A protein surface made of β-strands and loops poses a mixed chemical problem. Its nonpolar side chains favor being covered, while its charged groups and free backbone amides give up water readily only when offered another partner. A binder has to reconcile these demands in a single shape. Here the target is an archaeal protein annotated as anthranilate phosphoribosyltransferase, possibly just one domain of it, and the binder is a 70-residue miniprotein.

Target sequence: MTRAYVMLNCELGAEADVAEKLRGTDGVVDVFETIGAHDMMVVLEADNFEKAREAVTWGIQRLEKVRSTATLIRKD

Starting binder sequence: MKRYKVFIYDPDGDVELVDALVARDDDSADIEYDGRRLHGTAVSDEPGTFRARNANGEDLLVHVVARVEQ

The predicted pose of the binder on its target:
């Protein structure tokens, strides 16, 4: 299992909608508001590094109204 | 102390997200998690990030990410 931590910013006013969609996305285990420069963080689990990277790209980065992301993928 | 989610960057460069009790100001933080106590000093130009040492004398970075509602 591999964890990814994705900090993201949304379009103004879209935070609740984006969070709802993220919580319904396979592999997402938590979504919460963050302190500082980003609006929220997503905790994602996947089978391996390649699957985690795919989930970030297709499950998170492609979502409408997500403006930017910063991703950390945990080493084993 | 208040409850936060924090990143712990260990000496091997790996990262862990933990729930921790934190009491902080602009210059320093006391961090308690998983039966451990750390005292961190603020890192210049990185708000919410503190440099601390573990019991073995190894450097850790602690980044406070979010408040946990209790």
């Amino acid at each position: 299992m591999t964890r990814a931590y994705v900090m993201l910013n949304c379009e103004l006013g879209a935070e609740a909608d984006v969070a709802e969609k993220l919580r319904g996305t396979d592999g997402v285990v938590d979504v919460f508001e963050t302190i500082g420069a980003h609006d929220m963080m997503v905790v994602l689990e996947a089978d391996n590094f390649e699957k985690a990277r795919e989930a970030v790209t297709w499950g998170i980065q492609r979502l409408e109204k997500v403006r930017s992301t910063a991703t950390l993928i945990r080493k084993d | 102390m208040k409850r936060y989610k924090v990143f712990i960057y260990d000496p091997d460069g790996d990262v862990e997200l933990v729930d921790a009790l934190v009491a902080r100001d602009d210059d320093s933080a006391d961090i308690e998690y998983d039966g451990r106590r750390l005292h961190g000093t603020a890192v210049s130009d990185e708000p919410g990030t503190f440099r601390a040492r573990n019991a073995n004398g190894e450097d850790l970075l602690v980044h406070v990410v979010a408040r946990v509602e209790q």

All structures and binding outcomes here are computed predictions, not measurements. The starting binder, which serves as the first best design so far, cannot be placed on the target with confidence. Every mutation is in the binder.

## Design 1: position 14

Is the p.Asp14Arg variant predicted to bind the target worse? Yes, worse. The mutation swaps a negative charge for a long, positive side chain in the binder's second strand. Neither version docks reliably, so no contact can account for the difference. The starting sequence remains the best design so far.

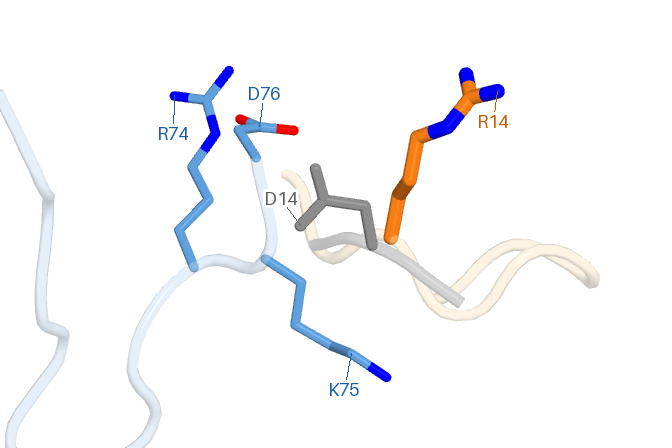
Close-up of p.Asp14Arg with target Arg74, Lys75 and Asp76, showing the old side chain in gray, the new one in orange and target residues in blue. In every panel, a dashed line is a polar contact in that particular model; the text follows the consensus of the predictions, so the two can differ.

## Design 2: position 5

Does p.Lys5Phe make the modelled binder–target association less stable? Yes, it becomes less stable. A flexible, charged side chain in the first strand gives way to an aromatic ring. The binder's placement is uncertain both before and after, which leaves the cause open. Lys5 stays.

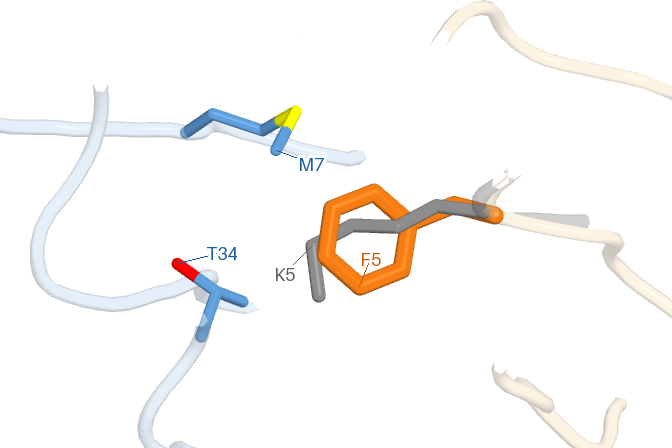
Close-up of p.Lys5Phe with target Met7 and Thr34, the old binder overlaid on the new pose.

## Design 3: position 7

How would predicted binding shift if the binder took on p.Phe7Ile? It would probably strengthen. The binder now settles into a definite position, with Ile7 in its first strand resting against target Tyr5 and Met41. Isoleucine is still hydrophobic, but it is smaller than phenylalanine and favors strands, so it plausibly fits where the ring does not. This becomes the best design so far.

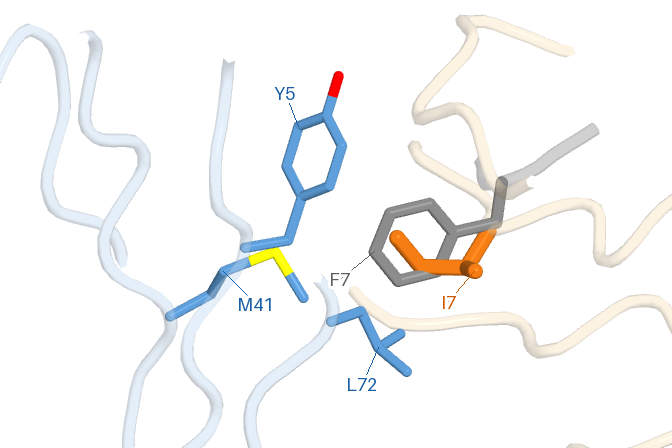
Close-up of p.Phe7Ile with target Tyr5, Met41 and Leu72.

## Design 4: position 65

Is p.Val65Asp expected to raise affinity or reduce it? It is expected to reduce it sharply. Val65, in the binder's sixth strand, lies against target Thr34 and Met41 and makes a backbone-to-backbone hydrogen bond with target Ile35. With aspartate, the complex is no longer well defined. A carboxylate is probably costly to bury here, and aspartate is also a poor strand former. Val65 is retained.

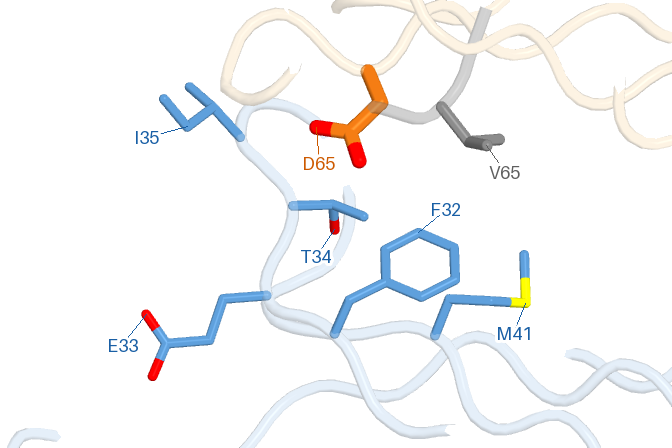
Close-up of p.Val65Asp with target Phe32, Glu33, Thr34, Ile35 and Met41.

## Design 5: position 66

Is the p.Ala66Met variant going to bind worse in the model? Yes, worse. The small Ala66, also in the sixth strand, sits against target Phe32, and methionine leaves the docking uncertain. Methionine often pairs well with aromatic rings, so lack of room is a likelier explanation than unsuitable chemistry. The mutation is dropped.

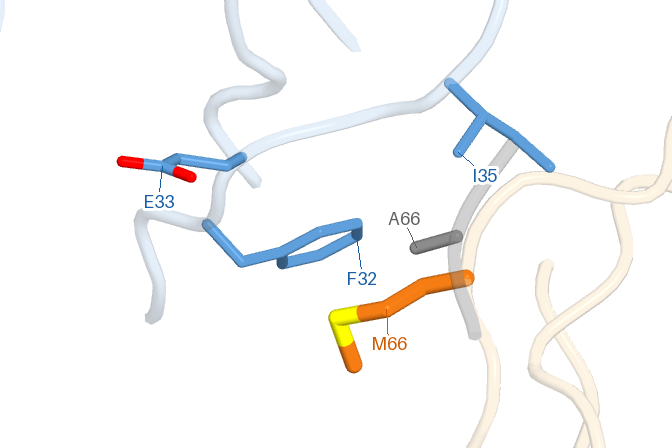
Close-up of p.Ala66Met with target Phe32, Glu33 and Ile35.

## Design 6: position 24

Does p.Arg24His make the predicted association less stable? No, stability is about the same. Arg24, in the second strand, only grazes target Ile35, and histidine has no consistent contact with the target. This position seems to contribute little either way. The best design so far keeps Arg24.

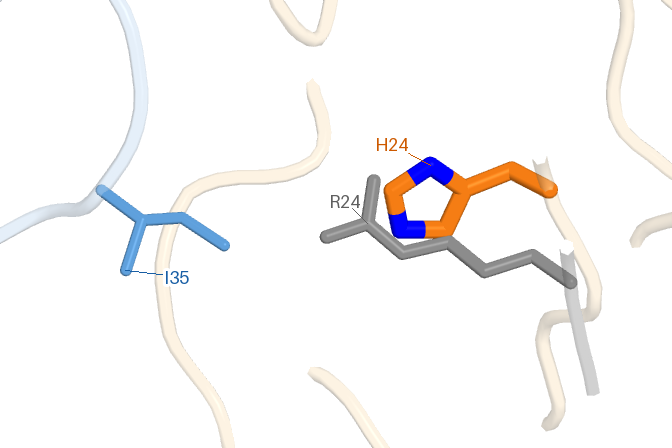
Close-up of p.Arg24His with target Ile35.

## Design 7: position 5

How would binding be expected to shift with p.Lys5Arg? It would probably strengthen. Lys5 lies against target Phe32, and arginine keeps that contact while adding a salt bridge to target Asp30. Elsewhere, binder Val65 gains contact with Phe32. Arginine's longer reach and flat guanidinium group probably let it serve the ring and the carboxylate together. Arg5 joins Ile7 in the best design so far.

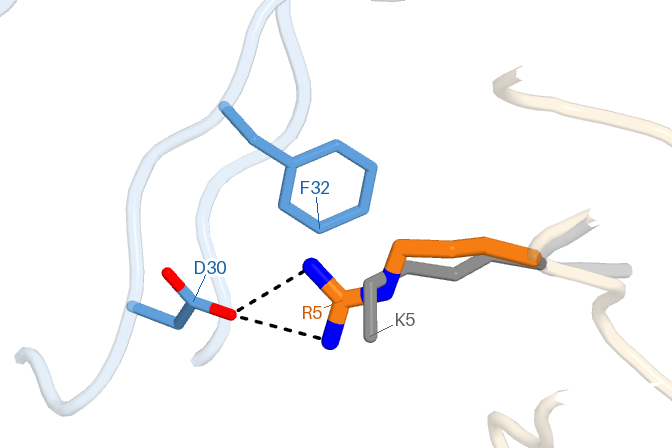
Close-up of p.Lys5Arg with target Asp30 and Phe32.

## Design 8: position 66

Is p.Ala66Asn expected to enhance affinity or reduce it? A large reduction is expected. Alanine's methyl group meets target Phe32, whereas the asparagine variant finds no dependable placement. Asparagine is polar and methionine is not, but both are larger than alanine, which points to size as their shared problem. Ala66 stays.

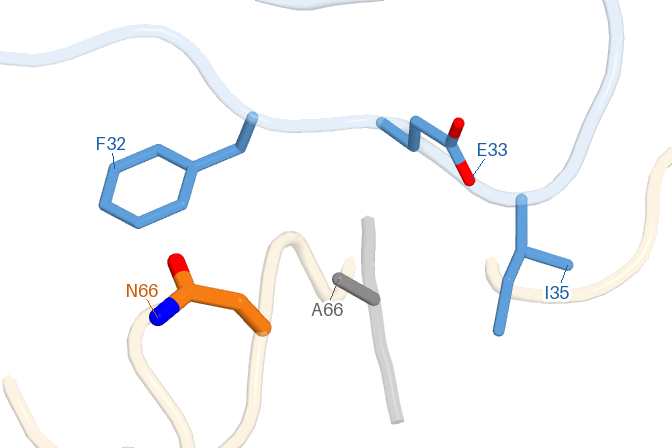
Close-up of p.Ala66Asn with target Phe32, Glu33 and Ile35.

## Design 9: position 5

Is the p.Arg5Leu variant predicted to bind worse? Yes, far worse. Arg5 pairs with target Asp30 and leans on target Phe32, but with leucine the binder's position becomes uncertain. Leucine could in principle touch the ring, yet it has no charge to offer the carboxylate. Hydrophobicity alone appears insufficient, and Arg5 is kept.

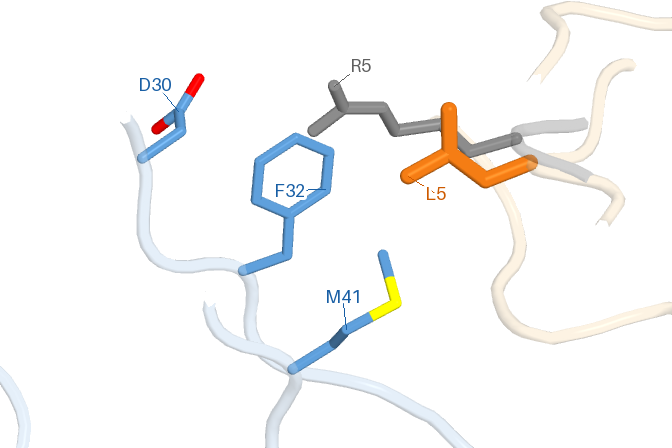
Close-up of p.Arg5Leu with target Asp30, Phe32 and Met41.

## Design 10: position 66

Does p.Ala66Ile make the computed association less stable? Yes, much less stable. The snug contact of Ala66 with target Phe32 gives way to an unresolved binding arrangement. Isoleucine is nonpolar and suits a strand, so neither polarity nor strand preference is a likely cause. As with methionine and asparagine, extra bulk fits the result. Alanine remains.

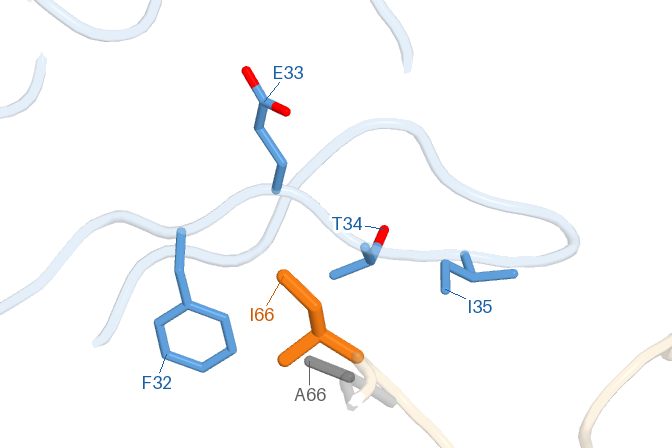
Close-up of p.Ala66Ile with target Phe32, Glu33, Thr34 and Ile35.

## Design 11: position 5

How would modelled binding shift if the binder took on p.Arg5Asn? It would likely weaken greatly. The model can no longer place the binder reliably. Asparagine can form hydrogen bonds, but it is short and neutral, a poor substitute for arginine at target Asp30 and Phe32. Since lysine supports a defined complex even without the salt bridge, length and positive charge seem to matter beyond that one bond. Arg5 stays.

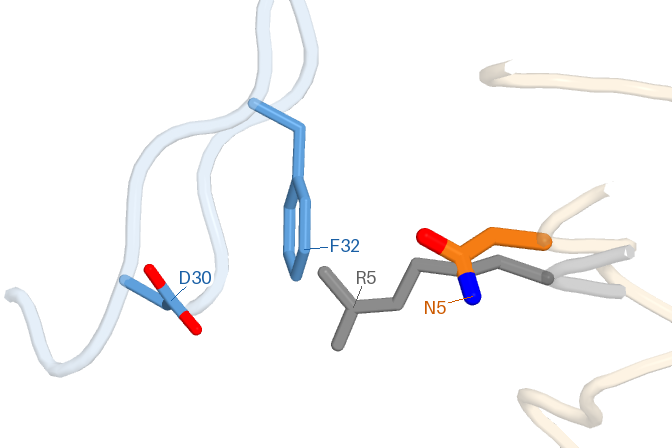
Close-up of p.Arg5Asn with target Asp30 and Phe32.

## Design 12: position 16

Is p.Glu16Tyr expected to be affinity-enhancing or affinity-reducing? It is expected to be strongly reducing. Glu16, in the second strand, just brushes target Tyr5, yet the tyrosine variant has no trustworthy docking. So light a contact does not explain so large an effect. The best design so far is unchanged.

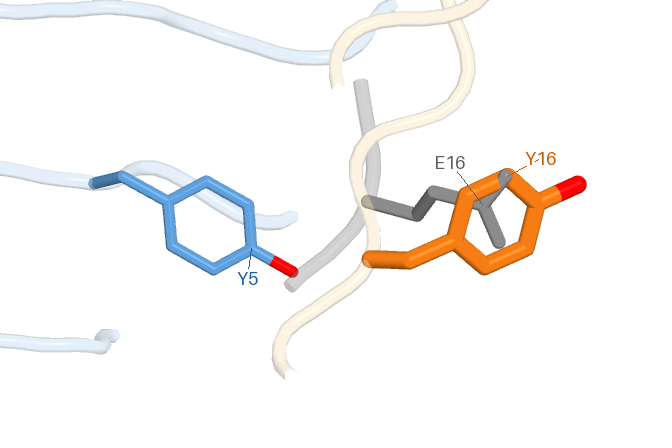
Close-up of p.Glu16Tyr with target Tyr5.

## Design 13: position 17

Is the p.Leu17Glu variant going to bind worse, according to the prediction? Yes, far worse. Leu17, in the second strand, nestles against the rings of target Tyr5 and Phe32. With glutamate, no clear complex emerges. The mutation probably removes useful hydrophobic contact and puts a charge where it is poorly solvated. Leu17 is retained.

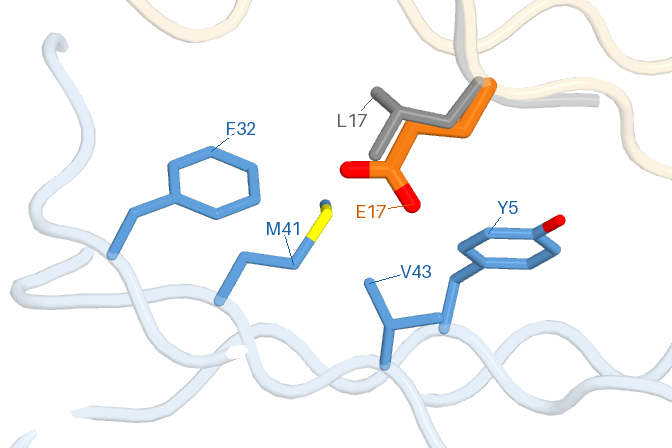
Close-up of p.Leu17Glu with target Tyr5, Phe32, Met41 and Val43, the variant overlaid on the earlier design's pose.

## Design 14: position 65

Does p.Val65Ile make the predicted association less stable? Yes, far less stable. Val65 now touches target Phe32 and Met41 and keeps its backbone hydrogen bond to target Ile35. Isoleucine adds only one methylene group, yet the docking becomes unreliable. Taken with the aspartate result, this suggests a space that is both nonpolar and tight, where added bulk may pry the backbones apart. Valine stays.

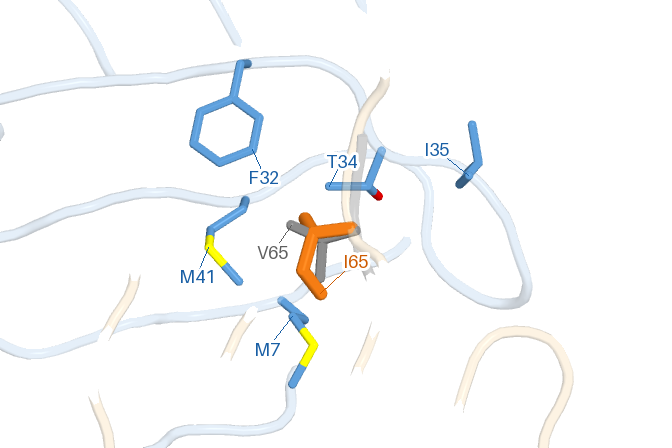
Close-up of p.Val65Ile with target Met7, Phe32, Thr34, Ile35 and Met41.

## Design 15: position 17

How would computed binding shift with p.Leu17Ala? It would likely weaken a great deal. Leucine reaches target Tyr5 and Phe32, while the alanine variant has no settled position. Alanine brings no charge, so simply losing leucine's hydrophobic bulk seems enough to undo the interface, a loss that glutamate shares. Leu17 remains.

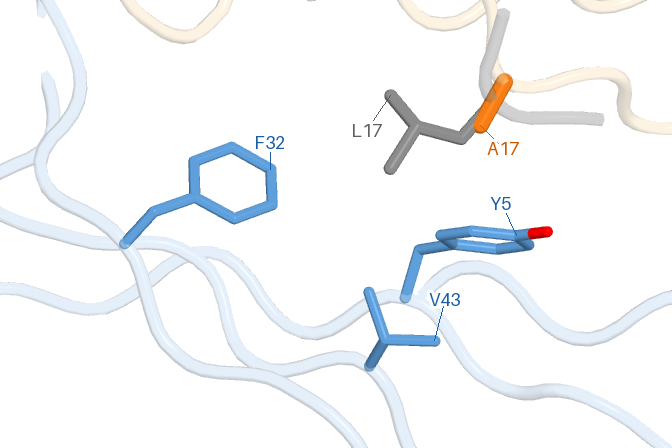
Close-up of p.Leu17Ala with target Tyr5, Phe32 and Val43.

## Design 16: position 13

Is p.Gly13Glu expected to enhance affinity or reduce it? It is expected to enhance it. Gly13, in the second strand, makes a backbone-to-backbone hydrogen bond with target Lys75. Glu13 instead hydrogen-bonds through its backbone to target Arg74. Its neighbors gain contacts too: binder Asp14 lies against Arg74 and hydrogen-bonds to the backbone of Lys75, and the backbone of binder Val15 bonds to Arg74.

No salt bridge appears for the new carboxylate. The benefit may come from replacing a flexible glycine, letting this stretch sit better against the target's loop. Glu13 is carried into the best design so far.

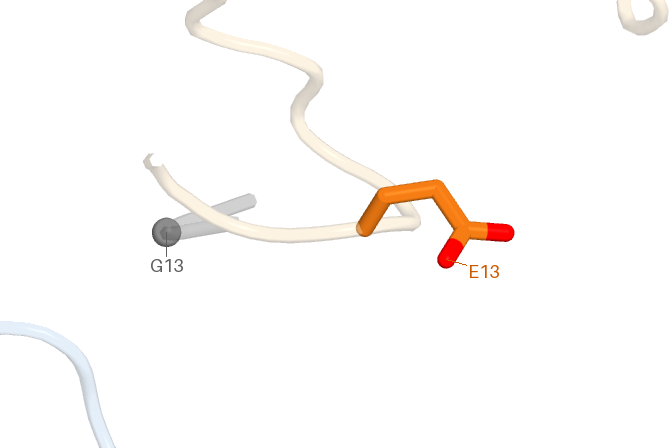
Close-up of p.Gly13Glu, the old binder overlaid on the new pose, with no target residue near enough to be drawn.

## Design 17: position 7

Is the p.Ile7Phe variant predicted to bind worse? Yes, far worse. Ile7 fits against target Tyr5 and Met41, and restoring the original phenylalanine makes the placement uncertain again, even with Arg5 and Glu13 present. This supports the inference that the spot suits a compact, branched side chain better than a ring. Ile7 is kept.

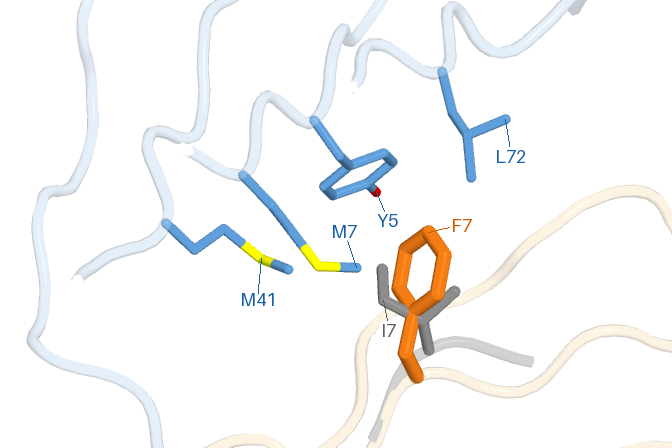
Close-up of p.Ile7Phe with target Tyr5, Met7, Met41 and Leu72.

## Design 18: position 64

Does p.Val64Ile make the modelled association less stable? No, stability is about the same. Both residues make only glancing contact with target Ile35. Neighboring side chains in a strand point in opposite directions, which may explain why the same substitution is so costly at position 65 and harmless here. The best design so far retains Val64.

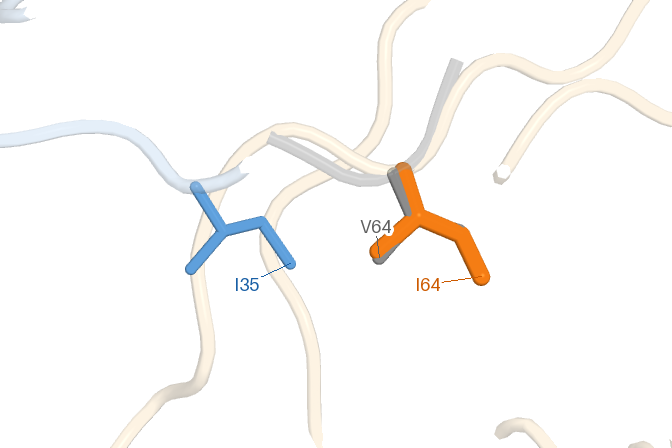
Close-up of p.Val64Ile with target Ile35.

## Design 19: position 9

How would predicted binding shift if the binder took on p.Tyr9Met? It would probably strengthen. Tyr9, in the first strand, has no persistent contact with the target, whereas methionine rests against target Leu72. A flexible, nonpolar chain can plausibly adapt to the leucine where a rigid ring cannot, extending the hydrophobic contact begun by Ile7. Met9 is carried forward.

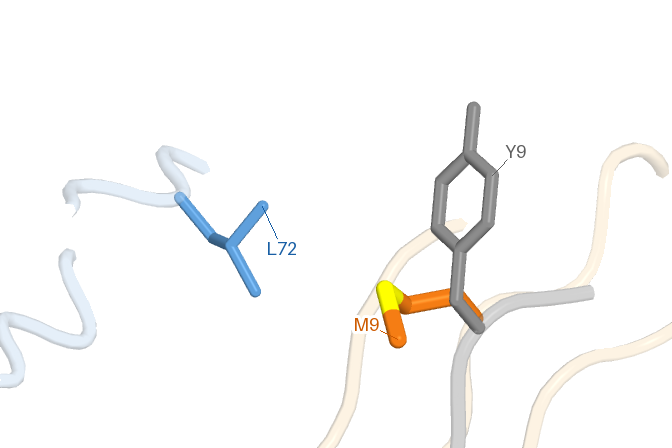
Close-up of p.Tyr9Met with target Leu72.

## What this target asks of a binder

The best design overall is design 19, which combines p.Lys5Arg, p.Phe7Ile, p.Tyr9Met and p.Gly13Glu. It is predicted to bind far better than the starting sequence, and its interface is modelled with confidence.

Final binder sequence: MKRYRVIIMDPDEDVELVDALVARDDDSADIEYDGRRLHGTAVSDEPGTFRARNANGEDLLVHVVARVEQ

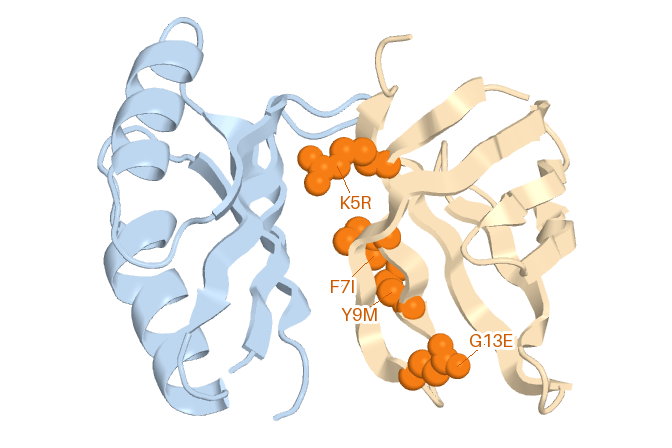
The whole final complex, with the target in pale blue, the binder in pale orange and the side chains that differ from the start as orange spheres.

The predictions favor closely fitted aliphatic side chains over the target's strand residues Tyr5, Phe32, Met41 and Leu72. In the binder, Ile7 meets Tyr5 and Met41, Leu17 covers both of those and Phe32, and Met9 reaches Leu72. Binder Val15, never varied, touches target Tyr5, Leu72 and Arg74. Fit appears especially strict in the sixth strand, where Val65 sits against target Phe32 and Met41 and Ala66 against Phe32.

Around this core, the predictions favor specific polar contacts. Binder position 5 does best with a long, positive side chain, arginine above all, which pairs with target Asp30 while lying against Phe32. Binder residues 13 to 15 hydrogen-bond with target Arg74 and Lys75, with glutamate preferred to glycine at 13, and the backbone of Val65 bonds to target Ile35. Positions 24 and 64 each tolerate the one substitution tried.

The predictions argue against neutral residues at binder position 5, phenylalanine at 7, a small or acidic residue at 17, an acidic or larger one at 65, and anything bulkier than alanine at 66. Arginine at 14 and tyrosine at 16 are also disfavored, for reasons the contacts leave unclear. Above all, they favor matching each side chain to the space available, since extra hydrophobic bulk is no guarantee of a better fit.